A glutamate on a helical stretch of bacterial plastocyanin was the most distinctive residue of the site, because both the CDR2 and CDR3 loops of a 117-residue nanobody leaned on it. That nanobody was the starting design, and a script chose swaps to try, each mutant being built on the best design so far, the current lead. All structures and binding outcomes described here were computed, and none was measured.

The target sequence: MKLTPLIAAAFLTAGAAMAAGTHDGGHGHDDGHMAGHGHADMMQVGRPGTPEEASRTIEITMRETSDGEMLFEPDDLSFEPGETVRLRIHNAGEVEHEFVMDTHDNNEEHRKLMQKFPEMEHDDPNAIRLAPGETGDIVWSFANTGAFQFACLIPGHMEAGMHGPIHVQSN

The starting nanobody: EVQLVESGGGLVQPGGSLRLSCVGSGRTIEDNAIGWYRQAPGQEPEFLARILIGGLPFYADSVKGRFTISRDLAKSTVYLQMDYLKPEDTAVYYCNARDYVTNLDAWGQGTQVTVSS

Folding the sequences together gives this model.
């Protein structure tokens, strides 16, 4: 059974989703869903951006420690509302990891689903899964003020420490 | 409440083997990463191995190849199989349940392992 990546009923990005969340060799596998509220492409955590919109690049590293903990570096992220950035994510670890950004509640639901269905496909524009040594980019616009979360939702990884806050707020 | 009980320690000759058990209350073993640590007199605690909720094991370099962590969820138990034991493996061995989502950090009472000729 394929899990449909429902982000928000009001958001569907026609044709633009392939610019974000795709890494080298990525093969988009979209189940497209239409919300009944027009053409806004907005998740609570924001929307895919274009490289031309990005004001800066944020380098993020994923790895494991010698005692079996897992982490992102940096372990917190902060943005201004409406800021578009290039998130460059590198897996420096020895196992597969992912970077997923969403609300805490949505990530919690997703974490529980992954524990039940670990083979489920992850084909969302707000996420990227990377093999050891891989690097990939997400270009993202943080359009909405709020407190959000990035995490690895592969079973056991978030529980081993692999998560952090995203703060989107005016300074 | 999370409770962990270690067993299986004892006296063993150098080169011998021993299997430690860590029994968890309720769903402790299913719901948390479980680790093994040891502490010799006058020493800092040393991480040995951990098994994650998804079943992925991790080992400290000092014991890789000699120790194996495993679990039996039906028995609510995590095991540490220790092979080719040496006198320097003499310590009190503890299991630990840790979860950074819930901020759990629970420890057992410990079991003594003595390796002596």
């Amino acid at each position: 059974m394929k899990l449909t990546p429902l982000i928000a009923a009001a958001f569907l990005t026609a044709g633009a989703a392939m610019a974000a969340g795709t890494h080298d060799g990525g093969h988009g596998h979209d189940d497209g869903h239409m919300a009944g509220h027009g053409h806004a492409d907005m998740m609570q955590v924001g929307r895919p951006g274009t490289p031309e919109e990005a004001s800066r690049t944020i380098e993020i590293t994923m790895r494991e420690t010698s005692d079996g903990e897992m982490l992102f570096e940096p372990d917190d992220l902060s943005f201004e509302p409406g800021e578009t950035v290039r998130l460059r994510i590198h897996n420096a670890g020895e196992v597969e990891h992912e970077f997923v950004m969403d609300t805490h509640d949505n990530n919690e639901e997703h974490r529980k689903l992954m524990q039940k269905f670990p083979e489920m496909e992850h084909d969302d524009p707000n996420a990227i899964r990377l093999a050891p040594g891989e690097t990939g980019d997400i270009v993202w616009s943080f359009a909405n003020t709020g407190a959000f979360q990035f995490a690895c939702l592969i079973p056991g990884h978030m529980e081993a420490g692999m998560h952090g806050p995203i703060h989107v707020q005016s300074n | 409440e999370v409770q962990l009980v270690e067993s299986g320690g004892g006296l063993v000759q150098p080169g011998g083997s021993l299997r430690l058990s860590c029994v968890g209350s309720g769903r402790t073993i299913e719901d948390n990463a479980i680790g093994w640590y040891r502490q010799a007199p006058g020493q800092e605690p040393e991480f040995l191995a951990r098994i994650l909720i998804g079943g992925l094991p991790f080992y400290a370099d000092s014991v890789k190849g000699r120790f194996t962590i495993s679990r039996d969820l039906a028995k609510s138990t995590v095991y540490l199989q220790m092979d080719y034991l040496k006198p320097e493996d003499t310590a009190v061995y503890y299991c630990n349940a840790r979860d950074y989502v819930t901020n759990l950090d629970a420890w057992g009472q410990g079991t003594q392992v003595t390796v002596s000729s």

Residues are numbered sequentially along each chain, not by an antibody scheme. The glutamate was target E159, touched by binder residues I53, D99, Y100 and V101. The other part of the site was an acidic stretch running from target E64 to M70. There binder F47 lay against D67, L52 against M70, and F58 against E64 and G68, while R50, R98 and Y100 supplied polar contacts.

The first mutant carried Y100V in CDR3. The tyrosine had hydrogen-bonded to target E69, rested against E69, E159, A160 and G161, and shared a backbone-to-backbone hydrogen bond with E159. With Y100V on the binder, predicted binding went down, and the starting design remained the current lead. The mutant could not be placed reliably on the target. Valine is short and has no hydroxyl, so it probably could not span the two parts of the site as tyrosine had.

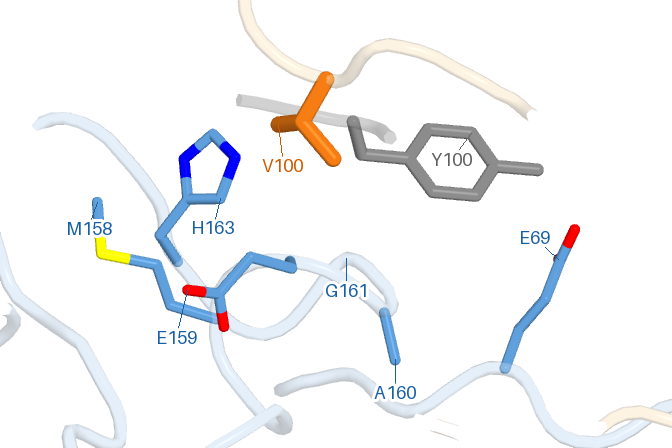
Y100V laid onto the earlier design's pose, with the old side chain in gray, the new one in orange, and target E69, M158, E159, A160, G161 and H163 in blue. Here and below, any dashes link polar atoms that lie close in one sampled model; the text goes by what most predictions agree on, which may be fewer bonds.

The next mutant combined R50K in CDR2 with Y100P. R50 had donated a hydrogen bond to the backbone of target D67, and Y100 had linked target E69 with the E159 region. The pair produced weaker predicted binding and was dropped. No dependable pose emerged. Proline lacks both the aromatic ring and a backbone NH, and lysine offers fewer hydrogen-bonding geometries than arginine, so either swap or both could have been responsible.

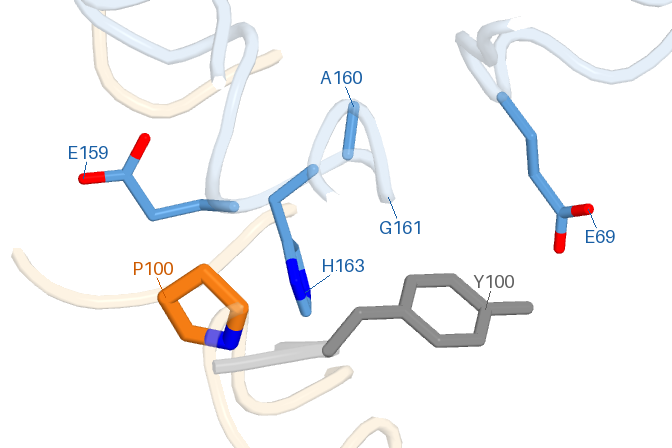
Y100P laid onto the earlier design's pose, beside target E69, E159, A160, G161 and H163.

L56R changed a CDR2 leucine that had only grazed target V95. Set against the current lead, the mutant was predicted to be an inferior binder. Its position on the target was uncertain, so contacts could not explain the loss. One possibility is that a long, charged side chain was ill suited to the nonpolar surface at V95, however acidic the site was elsewhere.

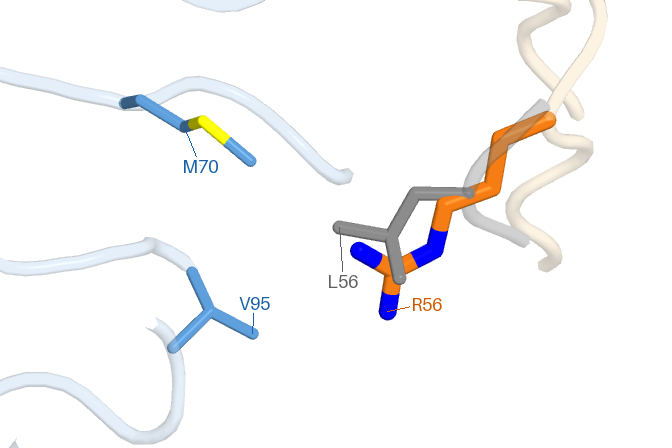
L56R beside target M70 and V95.

R50E reversed the charge of the arginine that bonded to the backbone of target D67. The modelled grip on the target loosened, and the arginine stayed. No convincing complex was obtained. A glutamate side chain cannot donate that hydrogen bond, and it would probably be repelled by target D67 and E69.

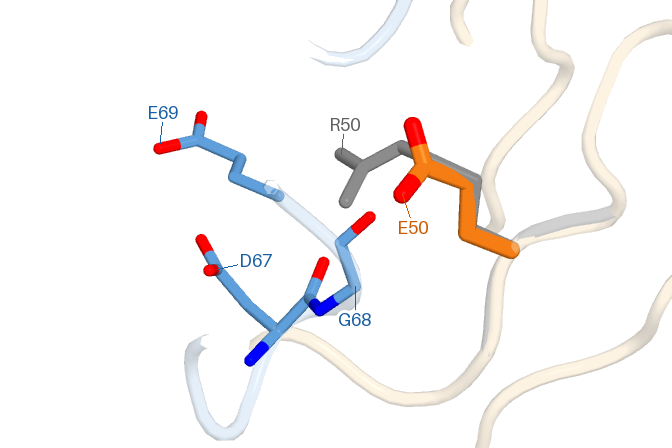
R50E laid onto the earlier design's pose, beside target D67, G68 and E69.

D99N replaced a CDR3 aspartate that had rested against target E159. The swap rendered the binder more potent in the prediction, and this mutant became the current lead. The asparagine touched E159 just as the aspartate had. Since the two side chains are nearly the same shape, the likely gain was the removal of a negative charge from beside a negative target residue, at no cost in fit.

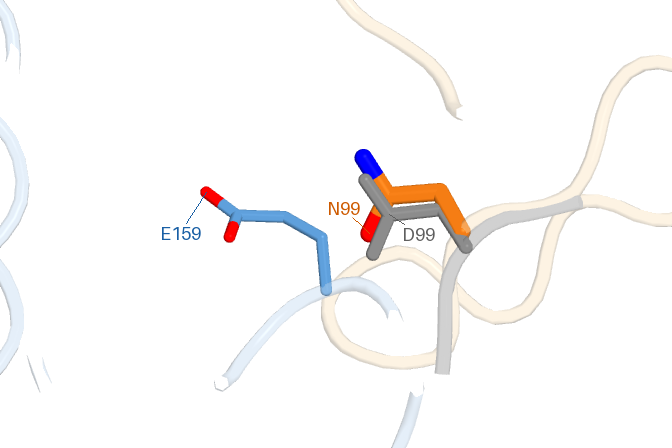
D99N beside target E159, with the earlier binder laid onto the mutant's pose.

R98K, added to D99N, altered the neighbouring arginine, which had formed a salt bridge with target E69. Predicted affinity improved, and the lysine was carried forward. The binder shifted on the target, leaving K98 in only glancing contact with E69 and E159, while binder I53 gained a contact with target G156. A fainter salt bridge hardly explains a gain, but the smaller side chain may have let the loops settle better while keeping a positive charge near the glutamates.

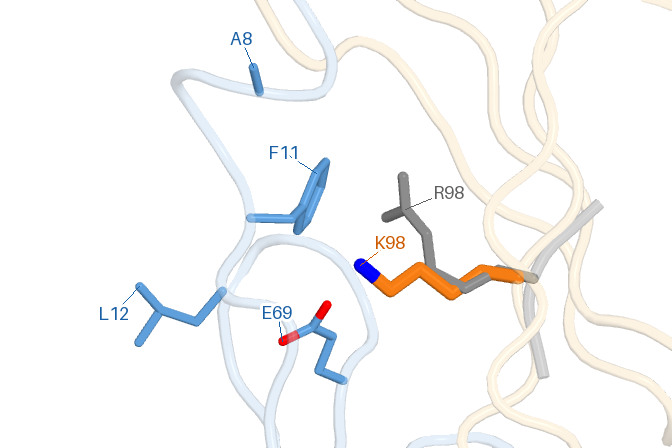
R98K with target A8, F11, L12 and E69.

N99L put a leucine in place of the asparagine lying against target E159. With this swap, computed binding fell far below that of the current lead. The mutant had no trustworthy pose. Leucine is branched much like asparagine but is bulkier and wholly nonpolar, which plausibly made it a poor neighbour for a carboxylate.

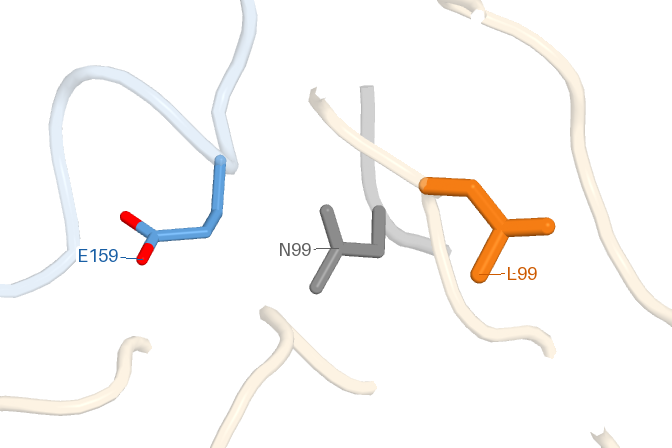
N99L beside target E159.

N99Q kept the amide of the residue touching target E159 and lengthened its side chain by one methylene. The result was much weaker predicted binding. Again the binder could not be positioned with confidence. The comparison suggested that a neutral amide was not enough, and that its distance from the backbone mattered too.

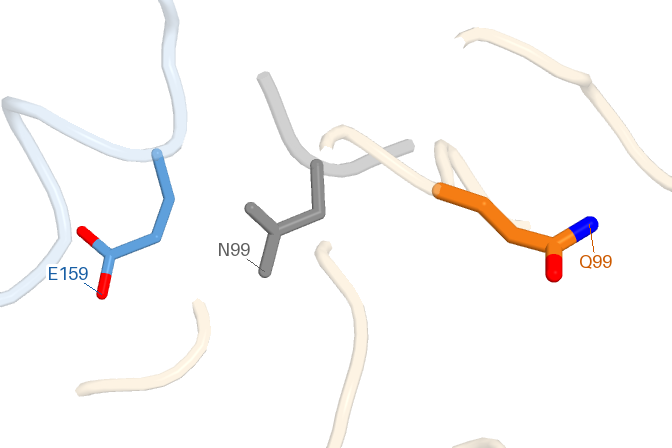
N99Q beside target E159.

Another mutant paired N99T with N103D, both in CDR3. N99 had touched target E159, whereas N103 had made no lasting contact with the target. Compared with the current lead, its predicted binding was far inferior, and neither swap was kept. No reliable pose was available to separate their effects. Threonine branches close to the backbone and might have distorted the loop, while aspartate added negative charge to a binder facing an acidic site.

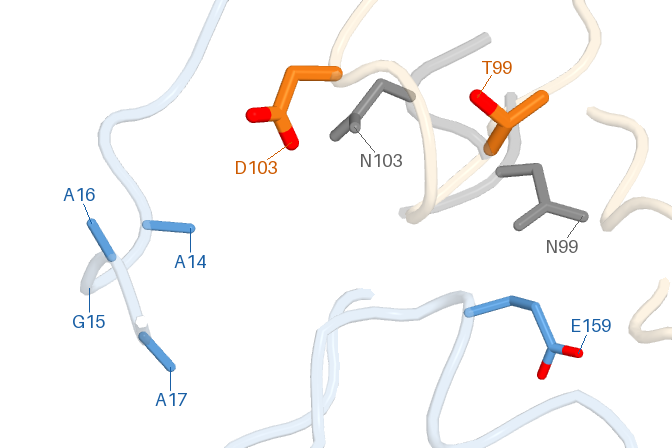
N99T and N103D with target A14, G15, A16, A17 and E159.

D105P changed a residue toward the end of CDR3 that had no consistent partner on the target. The predicted grip loosened, so the aspartate was retained. Proline made no steady contact either, and binder L52 picked up a contact with target A160. These contacts did not explain the loss, though proline may have restricted the loop's backbone unfavorably.

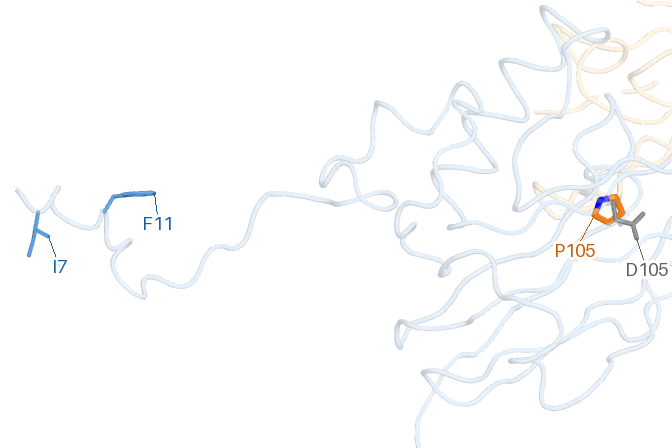
D105P with target I7 and F11.

I53T exchanged the CDR2 isoleucine resting on target G156 and E159 for a smaller, polar residue. It left the binder about as potent as before in the prediction, and the current lead was unchanged. The threonine hydrogen-bonded to the backbone of G156, and the pose moved, bringing binder L52 against target A160 and giving binder Y100 a backbone hydrogen bond to target H163. The new interactions seemed only to repay the lost packing, as often happens when polar groups must give up water to pair.

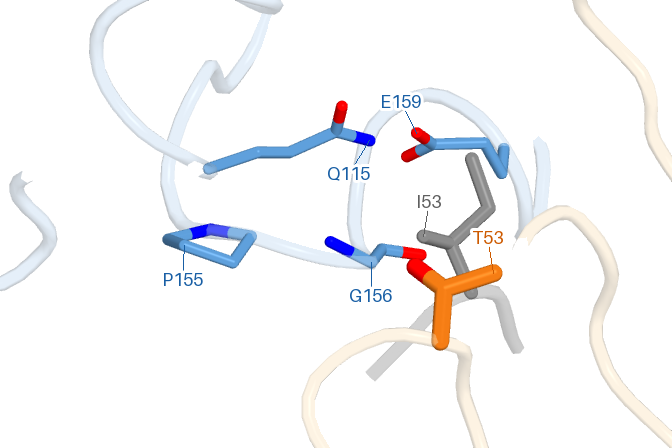
I53T with target Q115, P155, G156 and E159.

V101Q replaced a CDR3 valine that, in the current lead, nestled against target R111, M158 and E159. Predicted affinity was severely compromised. The glutamine kept only the contact with M158, and binder I53 lost its contact with target G156. A longer, flexible, polar side chain apparently could not reproduce the fit of the compact valine.

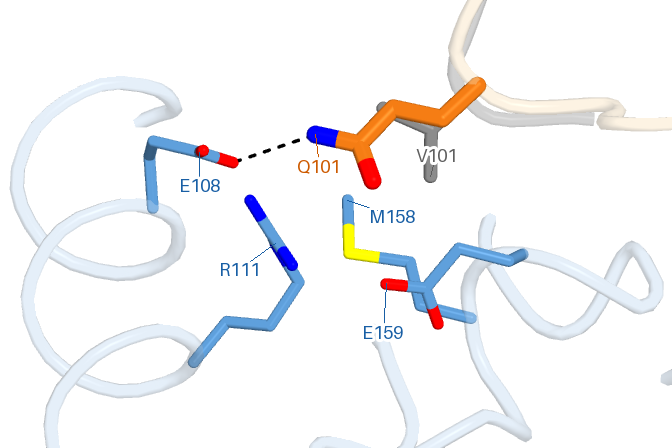
V101Q with target E108, R111, M158 and E159.

V101H placed an imidazole ring where the same valine had met target R111, M158 and E159. With histidine there, modelled binding dropped steeply. The new residue hydrogen-bonded to target E108 and still touched E159, but no longer lay against R111 or M158. Together with the glutamine result, this implied that snug nonpolar packing was worth more here than an added polar bond.

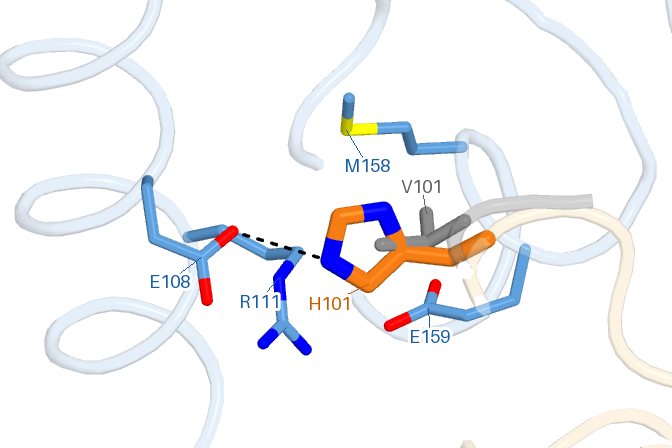
V101H with target E108, R111, M158 and E159.

N99R introduced a positive charge where asparagine had touched target E159. What it produced was far weaker predicted binding, and N99 stayed. No well-defined complex was found. Charge alone would have favored arginine beside a glutamate, so size was the likelier obstacle, in keeping with the leucine and glutamine mutants at this position.

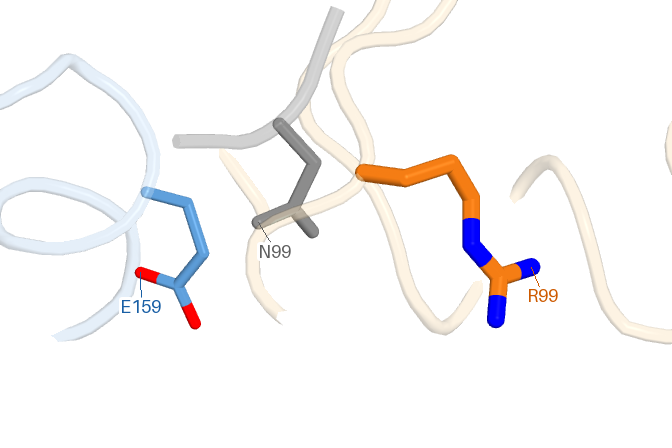
N99R beside target E159.

A further mutant combined P57T in CDR2 with N103G in CDR3, replacing residues that had not touched the target steadily. Set against the current lead, its predicted binding was superior, and both swaps were kept. Neither new residue made a lasting contact, although binder L52 came to rest on target A160. That contact had also appeared with D105P and I53T without a net benefit, so it was not a sufficient explanation. Removing a proline and adding a glycine both free the backbone and may have helped the loops adjust, but neither swap could be credited alone.

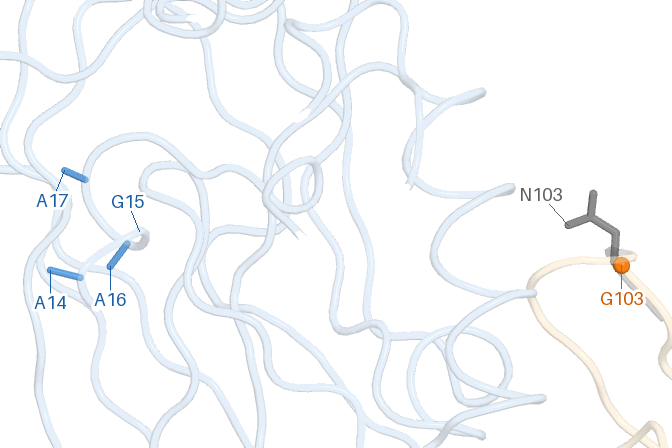
N103G with target A14, G15, A16 and A17.

That mutant was the best design overall, carrying P57T, R98K, D99N and N103G. It was predicted to bind far better than the starting nanobody, and its interface was modelled with confidence. In that model binder K98 formed a salt bridge with target E69, and binder L56 lay against target V95.

The final sequence: EVQLVESGGGLVQPGGSLRLSCVGSGRTIEDNAIGWYRQAPGQEPEFLARILIGGLTFYADSVKGRFTISRDLAKSTVYLQMDYLKPEDTAVYYCNAKNYVTGLDAWGQGTQVTVSS

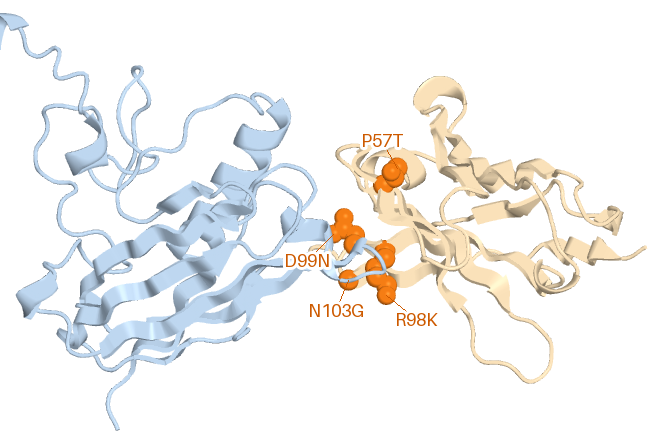
The whole final complex, with the target in pale blue, the binder in pale orange, and the side chains that differ from the start as orange spheres.

The predictions favored a binder that held both the target's E64 to M70 stretch and the region around E159. In CDR3 this meant a tyrosine at 100 to link target E69 with E159, a compact nonpolar valine at 101 against target R111, M158 and E159, a small neutral asparagine at 99 beside E159, and lysine in preference to arginine at 98 near E69. Elsewhere, binder R50 supplied a hydrogen bond to the backbone of target D67, and F47, L52, L56 and F58 provided nonpolar packing, while position 53 accepted isoleucine or threonine. Threonine at 57 and glycine at 103 were favored as a pair, without steady contacts of their own. The swaps to avoid were an acid at 50 or 99, a larger side chain at 99 even when its charge complemented the target's, valine in place of the ring at 100, a larger polar residue at 101, arginine at 56, and proline at 105.